Q: The target is Cysteine-rich DPF motif domain-containing protein 1, from Otophysi.

Target sequence: MDTSEGTVIGVFTCEQCDLSSPYTFYGQKPPNTRAIVLLEECYGMRDPFNPEREKFLVLGSKCCLCKKTVCVGTECSIFYTKRFCLPCVREHLEQFPEQIQMELAKKKTAKKM

Starting nanobody, numbered sequentially along the chain: QVQLVESGGGLVQAGGSLRLSCAASGLTSSDYWMGWFRQAPGKEREFVAAIISKAYLLYADSVKGRFTISRDNSKNTQYLQMNSLKPEDTAVYYCAALDLVALMRTGDGLYWGQGTQVTVSS

The predicted pose of the binder on its target:
Amino acid sequence: MDTSEGTVIGVFTCEQCDLSSPYTFYGQKPPNTRAIVLLEECYGMRDPFNPEREKFLVLGSKCCLCKKTVCVGTECSIFYTKRFCLPCVREHLEQFPEQIQMELAKKKTAKKM
Amino acid sequence: QVQLVESGGGLVQAGGSLRLSCAASGLTSSDYWMGWFRQAPGKEREFVAAIISKAYLLYADSVKGRFTISRDNSKNTQYLQMNSLKPEDTAVYYCAALDLVALMRTGDGLYWGQGTQVTVSS
């Protein structure tokens, strides 16, 4: 394996949609970039489609309520101060702002557990 | 052997629409991501869009709201619907695929098509 950044650490799997991807970073500070601090610890990888320096693709993180690993895809989770998987958002829907409630209504075809 | 075949390019007036297609074959697994890049004459190739999953789509800021990427897994084909085209969208558009199994095995899983010309006249 080349000694460049982006060595694969493991495999990220979304517990909502089964997206599976290698990841090269877990944490709040992606390697090779001092200008970026993520709002939470995330699984990420170097952006394979945009290889410009200092770019990372965030894959997902843990739901702050149920702790399942979920991707950032809009049918799997939302980020509102922290990451919540959609099932947890729906279970606690009245505790979220109306805008988020309306966004979830647009995703009525999204899968539940 | 990986092959990516683009189609759907052509000449269109500003404000018009085109739909690009890219058919993929020869990938080592069903775990792959697809995307589009473009290159205007004298410029570097730039990212346009990628589809990582049904719900995880990426777009360059310059095309957000105008372009839509989608994928038909039954045909191993991805599509780029381009609406509200502008002369600045003129470029050769390249289909790209990332084979995740190959990436994990060798560190290089990115494959490119030969490109299709899109020309937007004012």
């Amino acid at each position: 394996m080349d000694t460049s950044e982006g060595t694969v650490i493991g495999v990220f799997t979304c517990e909502q949609c089964d997206l599976s991807s290698p990841y090269t970073f877990y944490g709040q500070k992606p390697p090779n970039t001092r200008a970026i601090v993520l709002l939470e610890e995330c699984y990420g990888m170097r952006d394979p489609f945009n290889p410009e320096r200092e770019k990372f693709l965030v894959l997902g993180s843990k739901c702050c309520l149920c702790k399942k690993t979920v991707c950032v895809g809009t049918e799997c989770s939302i980020f509102y101060t922290k990451r919540f998987c959609l099932p947890c958002v729906r279970e606690h829907l009245e505790q979220f702002p109306e805008q988020i409630q309306m966004e979830l209504a647009k995703k009525k075809t999204a899968k539940k557990m | 052997q990986v092959q990516l075949v683009e189609s759907g390019g052509g000449l269109v007036q500003a404000g018009g629409s085109l739909r690009l297609s890219c058919a993929a074959s020869g990938l080592t697994s069903s775990d792959y991501w697809m995307g589009w890049f473009r290159q205007a004459p004298g410029k570097e190739r730039e990212f346009v869009a990628a589809i990582i999953s049904k719900a995880y789509l990426l777009y360059a800021d310059s095309v957000k709201g105008r372009f839509t990427i989608s994928r038909d897994n039954s045909k191993n084909t991805q599509y780029l619907q381009m609406n509200s085209l502008k002369p600045e969208d003129t470029a050769v558009y390249y289909c790209a695929a990332l084979d995740l199994v190959a990436l994990m095995r060798t560190g290089d899983g990115l494959y490119w098509g030969q490109g299709t010309q899109v020309t937007v006249s004012s």

No binding has been measured, and every structure and outcome here comes from computational prediction.

What happens with arginine in place of Lys54, in the binder's CDR2?

A: Lys54 has no stable contact with the target, yet the mutant scores far below the parent sequence. It cannot be placed reliably on the target, and the contacts do not explain why such a conservative substitution costs so much.

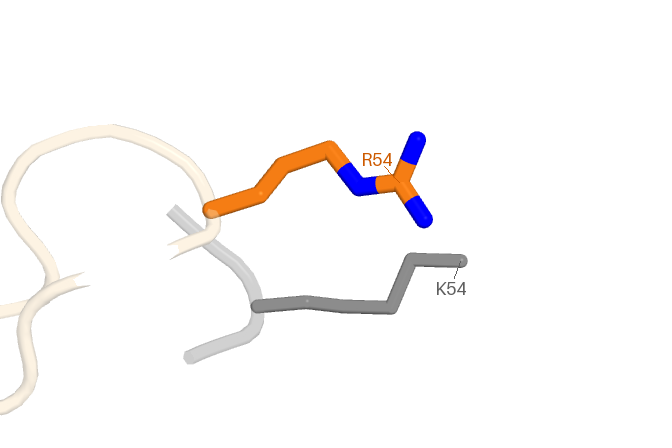
Arginine in place of Lys54, with the old side chain gray and the new one orange; target residues, blue elsewhere, are too distant to appear. Here and below, any dashes link polar atoms that lie close in one sampled model; only those that persist from model to model count as bonds in the text.

Q: And valine in place of Leu98, in CDR3?

A: Leu98 rests against the target's Pro48. The mutant scores level with the parent sequence, which is kept. Valine reaches both Pro48 and Phe49, so a smaller aliphatic side chain seems to serve this nonpolar patch equally well.

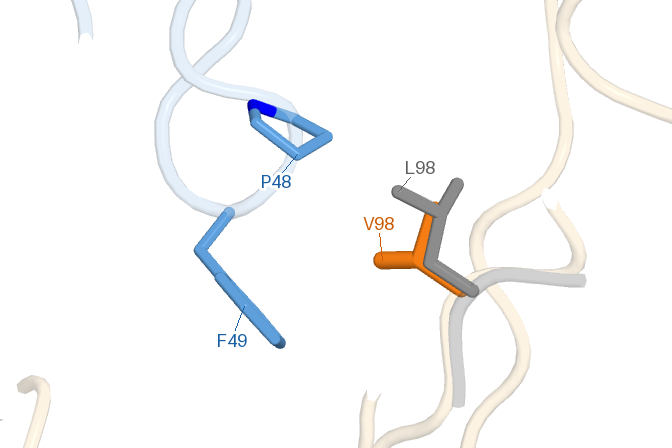
Valine in place of Leu98, beside the target's Pro48 and Phe49.

Q: What about arginine in place of Ala102 together with methionine in place of Leu110, both in CDR3?

A: Ala102 makes no lasting contact, and Leu110 only grazes the target's Pro48 and Phe49. This mutant outperforms the parent sequence in silico, and both substitutions are carried forward. Met110 settles against Phe49, as does the binder's Leu58, while Arg102 stays clear of the target. Flexible methionine may fit the aromatic ring better, but neither substitution is tested alone.

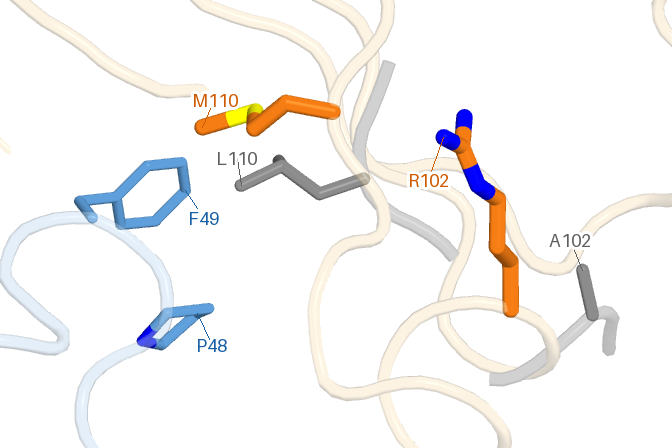
Methionine in place of Leu110 and arginine in place of Ala102, with the target's Pro48 and Phe49.

Q: How does the binder fare with leucine in place of Ala55 in CDR2 and valine in place of Gly107 in CDR3?

A: Ala55 lies against the target's Gly73 and Glu75 and shares a backbone hydrogen bond with Thr74, while Gly107 has no steady partner. The pair underperforms in silico. The binder shifts, and Leu55 moves to the target's Leu19, Leu59, Cys71 and Val72, losing the hydrogen bond. Its bulk may pull the loop toward this hydrophobic patch, though Val107, still out of contact, could also contribute.

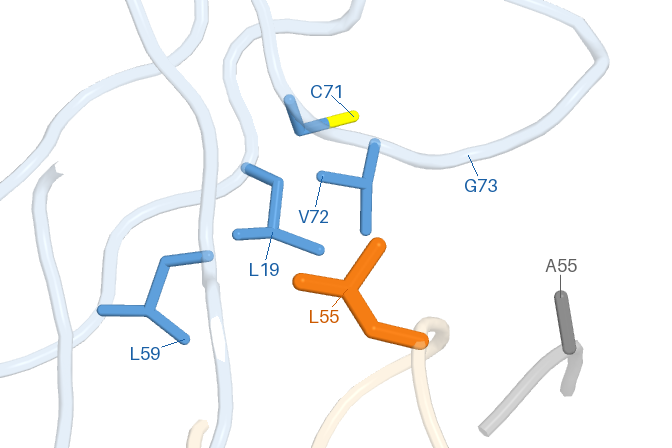
Leucine in place of Ala55, with the target's Leu19, Leu59, Cys71, Val72 and Gly73.

Q: What does alanine in place of Met104 do in CDR3?

A: In the parent sequence, Met104 touches the target's Val8 and Thr24. The score is essentially unchanged, and methionine stays. Alanine meets the target's Pro22 instead, which suggests that the longer side chain's contacts add little.

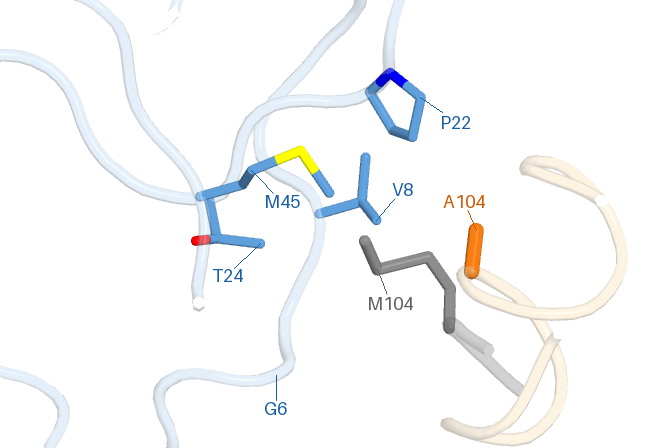
Alanine in place of Met104, near the target's Val8, Pro22 and Thr24.

Q: Suppose the binder has valine in place of Leu58 in CDR2 and phenylalanine in place of Leu98.

A: Leu58 bridges the target's Phe49 and Leu57, and Leu98 sits on its Pro48. The mutant scores far below the parent sequence, with no dependable binding arrangement. Valine may be too short to bridge, or phenylalanine too large for its spot; the two effects cannot be separated.

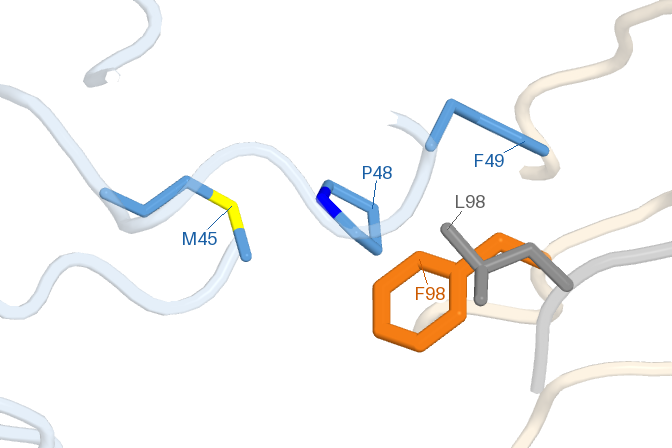
Phenylalanine in place of Leu98, with the target's Met45, Pro48 and Phe49.

Q: And leucine in place of Ile52, in CDR2?

A: Ile52 contacts the target's Leu19 and Leu57. The mutant scores above the parent sequence and takes over that role. Leu52 turns to the target's Phe49, while the binder's Tyr56 picks up Leu19 and Leu59. The binder's Ala55 gains the target's Cys17 but loses its backbone bond to Thr74. Moving the side chain's branch point outward probably lets the loop fit the hydrophobic surface better.

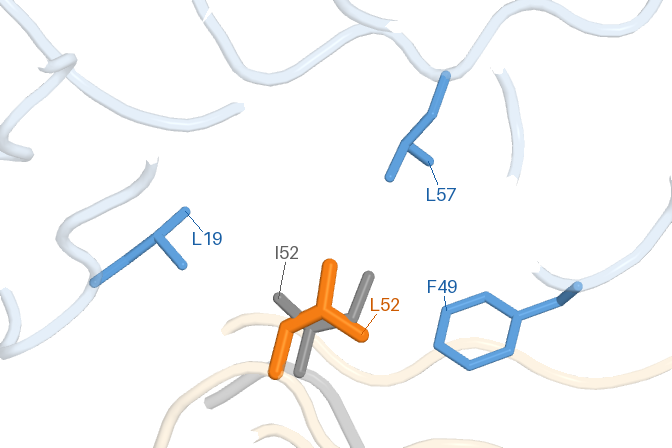
Leucine in place of Ile52, with the target's Leu19, Phe49 and Leu57.

Q: What comes of phenylalanine in place of both Tyr56 and Leu58 in CDR2?

A: Tyr56 nestles among the target's Leu19, Leu59, Cys71 and Val72 and hydrogen-bonds to the backbone of Val58. The binder's Leu58 spans the target's Phe49 and Leu57. In silico the mutant underperforms badly, and its position on the target is uncertain. Losing the tyrosine hydroxyl may remove an anchor, and a ring at binder position 58 may crowd its neighbors.

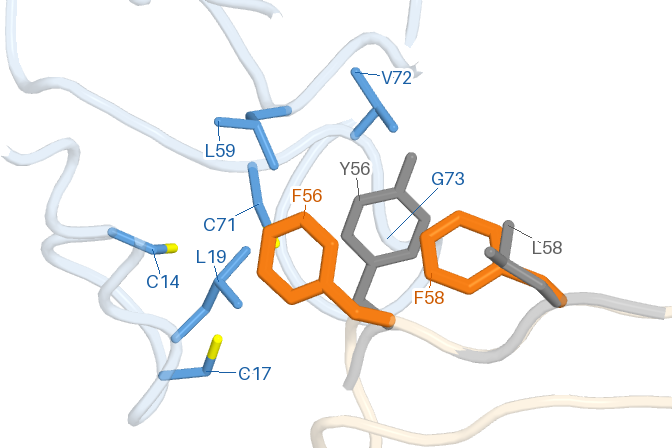
Phenylalanine in place of Tyr56 and Leu58, with target residues including Leu19, Leu59, Cys71 and Val72.

Q: How about phenylalanine in place of Leu100, in CDR3?

A: Leu100 covers the target's Ser21 and Pro22. The result falls far below the parent sequence. Phenylalanine touches the same two residues, and the binder's Met104 loses the target's Thr24. A rigid ring may sit poorly on this strand, but the contacts hardly account for so large a drop.

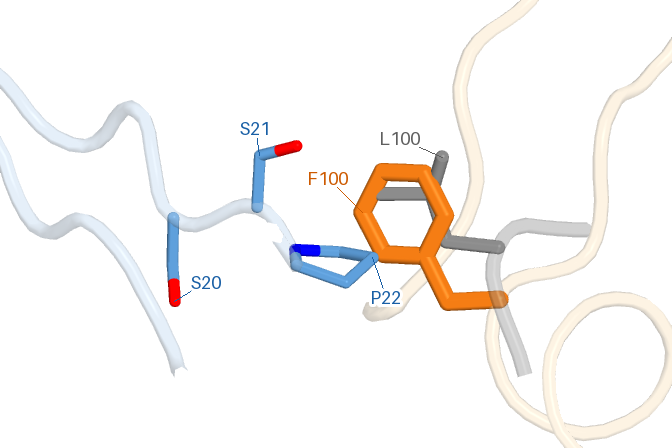
Phenylalanine in place of Leu100, beside the target's Ser20, Ser21 and Pro22.

Q: What if CDR2 has arginine in place of Ala50 and glycine in place of Leu52?

A: Both original residues press against the target's Phe49. This mutant underperforms by a wide margin in silico. Arg50 keeps Phe49 and forms a salt bridge with the target's Asp47, but Gly52 loses contact, the binder shifts, and its Trp33 leaves the target's Leu19 and Ser21. The charge pair apparently cannot make up for disturbed hydrophobic packing.

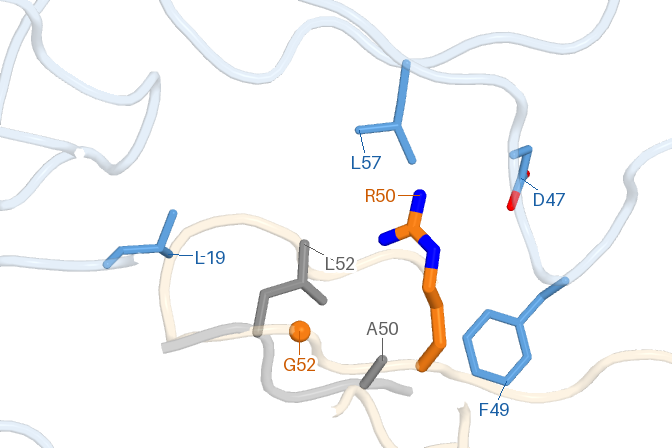
Arginine in place of Ala50 and glycine in place of Leu52, with the target's Leu19, Asp47, Phe49 and Leu57.

Q: And asparagine in place of Arg105, in CDR3?

A: Arg105 has no consistent partner on the target. The mutant scores on a par with the parent sequence, which is retained. Asparagine finds no partner either, so the positive charge appears dispensable.

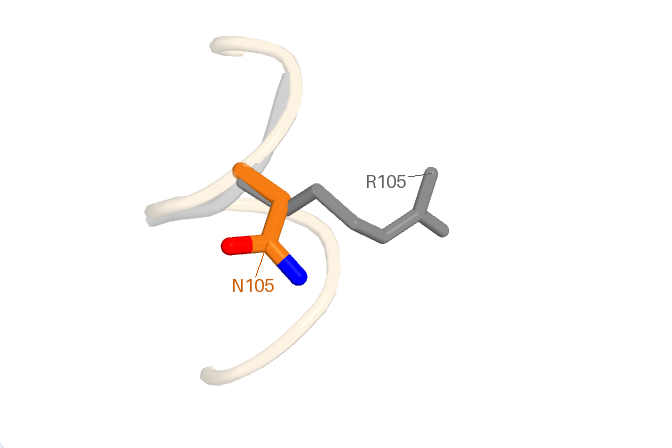
Asparagine in place of Arg105, with no target residue near enough to show.

Q: What is the effect of aspartate in place of Ser53, in CDR2?

A: Ser53 lies against the target's Asp18 and Leu19. The mutant scores far below the parent sequence, and no trustworthy complex emerges. A likely reason is repulsion between the new carboxylate and Asp18, along with the cost of burying a charge near Leu19.

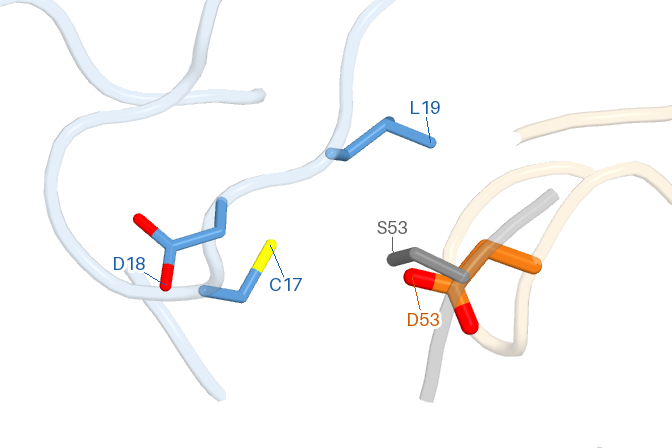
Aspartate in place of Ser53, with the target's Cys17, Asp18 and Leu19.

Q: What about leucine in place of Tyr56 with methionine in place of Arg105?

A: Tyr56 holds the target's hydrophobic patch around Leu59 and bonds to its Val58 backbone, whereas Arg105 is free of the target. The mutant underperforms heavily in silico. Leu56 keeps only the target's Val72, Met105 touches nothing steadily, and several CDR3 contacts disappear. Since position 105 tolerates asparagine, losing the tyrosine's ring and hydroxyl is the likelier cause.

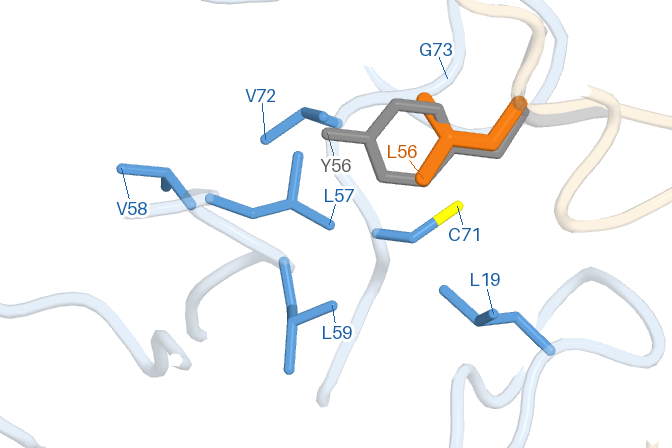
Leucine in place of Tyr56, with target residues including Leu19, Val58, Leu59 and Val72.

Q: And serine in place of Ala55?

A: Ala55 now touches the target's Cys17 and Glu75. The mutant roughly ties with the parent sequence, so alanine remains. Serine lies along the target's Gly73 to Glu75 and hydrogen-bonds to the backbone of Thr74 and Glu75, but the binder's Tyr56 loses the target's Leu19 and Cys71. The polar gains and nonpolar losses may cancel.

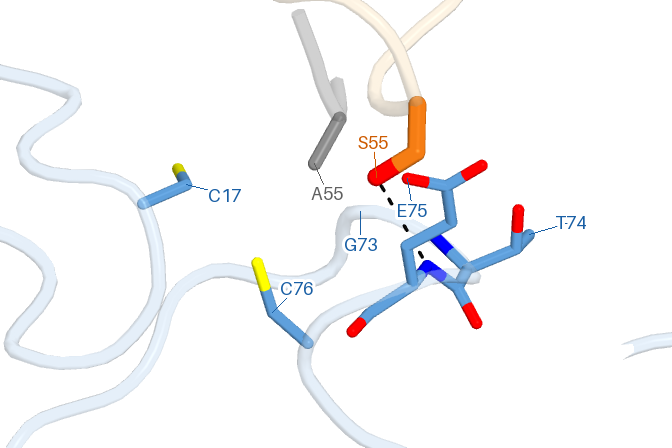
Serine in place of Ala55, with the target's Cys17, Gly73, Thr74 and Glu75.

Q: How does CDR3 take tyrosine in place of Leu98 and phenylalanine in place of Leu100?

A: Leu98 currently contacts the target's Pro48 and Phe49, and Leu100 its Ser21 and Pro22. The pair scores below the parent sequence, though less severely than Phe100 alone. Tyr98 trades Phe49 for the target's Met45, Phe100 adds Ser20, and the binder's Leu52 and Leu58 both lose Phe49. Tyrosine may partly offset Phe100, but the grip on Phe49 seems to suffer.

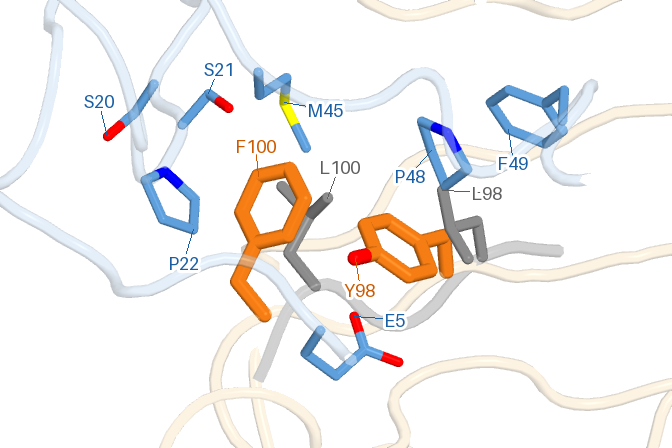
Tyrosine in place of Leu98 and phenylalanine in place of Leu100, with target residues including Ser21, Pro22, Met45, Pro48 and Phe49.

Q: And glutamate in place of Tyr56 with tyrosine in place of Leu100?

A: Tyr56 occupies the patch around the target's Leu59 and Val72, and Leu100 rests on its Ser21 and Pro22. The mutant scores far below the parent sequence. It docks differently, with Glu56 at the target's Gly6, and Tyr100 against Leu57 and Val58, bonding to the Val58 backbone. Glutamate probably suits the hydrophobic patch poorly, leaving the new tyrosine to take up that backbone bond.

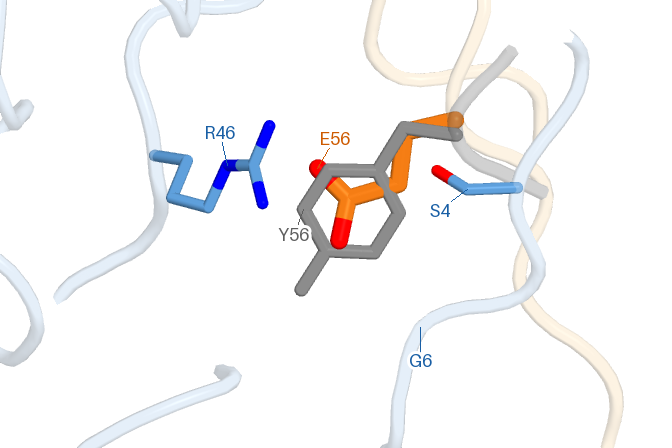
Glutamate in place of Tyr56, with the target's Ser4, Gly6 and Arg46.

Q: Which design comes out best overall?

A: It has leucine in place of Ile52, arginine in place of Ala102 and methionine in place of Leu110. It scores far above the starting nanobody, with moderate confidence in the predicted interface.

Its sequence is: QVQLVESGGGLVQAGGSLRLSCAASGLTSSDYWMGWFRQAPGKEREFVAAILSKAYLLYADSVKGRFTISRDNSKNTQYLQMNSLKPEDTAVYYCAALDLVRLMRTGDGMYWGQGTQVTVSS

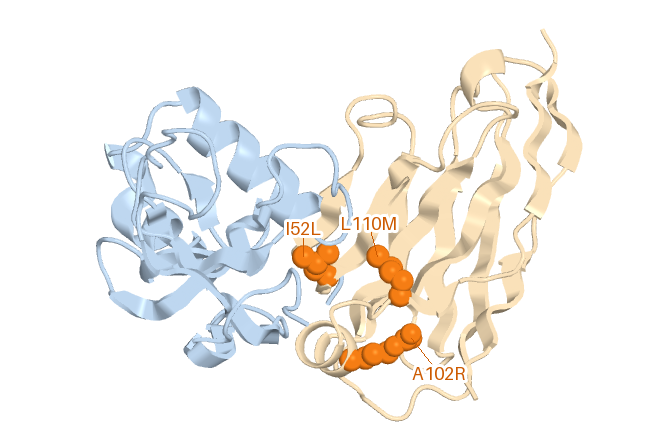
The whole final complex, with the target pale blue, the binder pale orange and the substituted side chains as orange spheres.

Q: What does this target want from a binder?

A: The predictions favor a hydrophobic enclosure for the target's Phe49, built from the binder's Trp33, Phe37, Phe47, Ala50, Leu52, Leu58, Leu98 and Met110, with Trp33 also reaching across to the target's Leu19, Met45, Leu57 and Leu59. They favor tyrosine at binder position 56, offering both a ring for the patch around the target's Leu59 and a hydroxyl for its Val58 backbone, although Tyr56 is only ever replaced alongside another substitution.

Elsewhere on the binder, they favor leucine at 52, 58 and 100, leucine or valine at 98, small uncharged residues at 53 and 55, and lysine over arginine at 54. Positions 104 and 105 look more forgiving. They disfavor a negative charge beside the target's Asp18, an aromatic ring at binder position 100, and combinations that loosen the packing around Phe49, even when a salt bridge comes in exchange.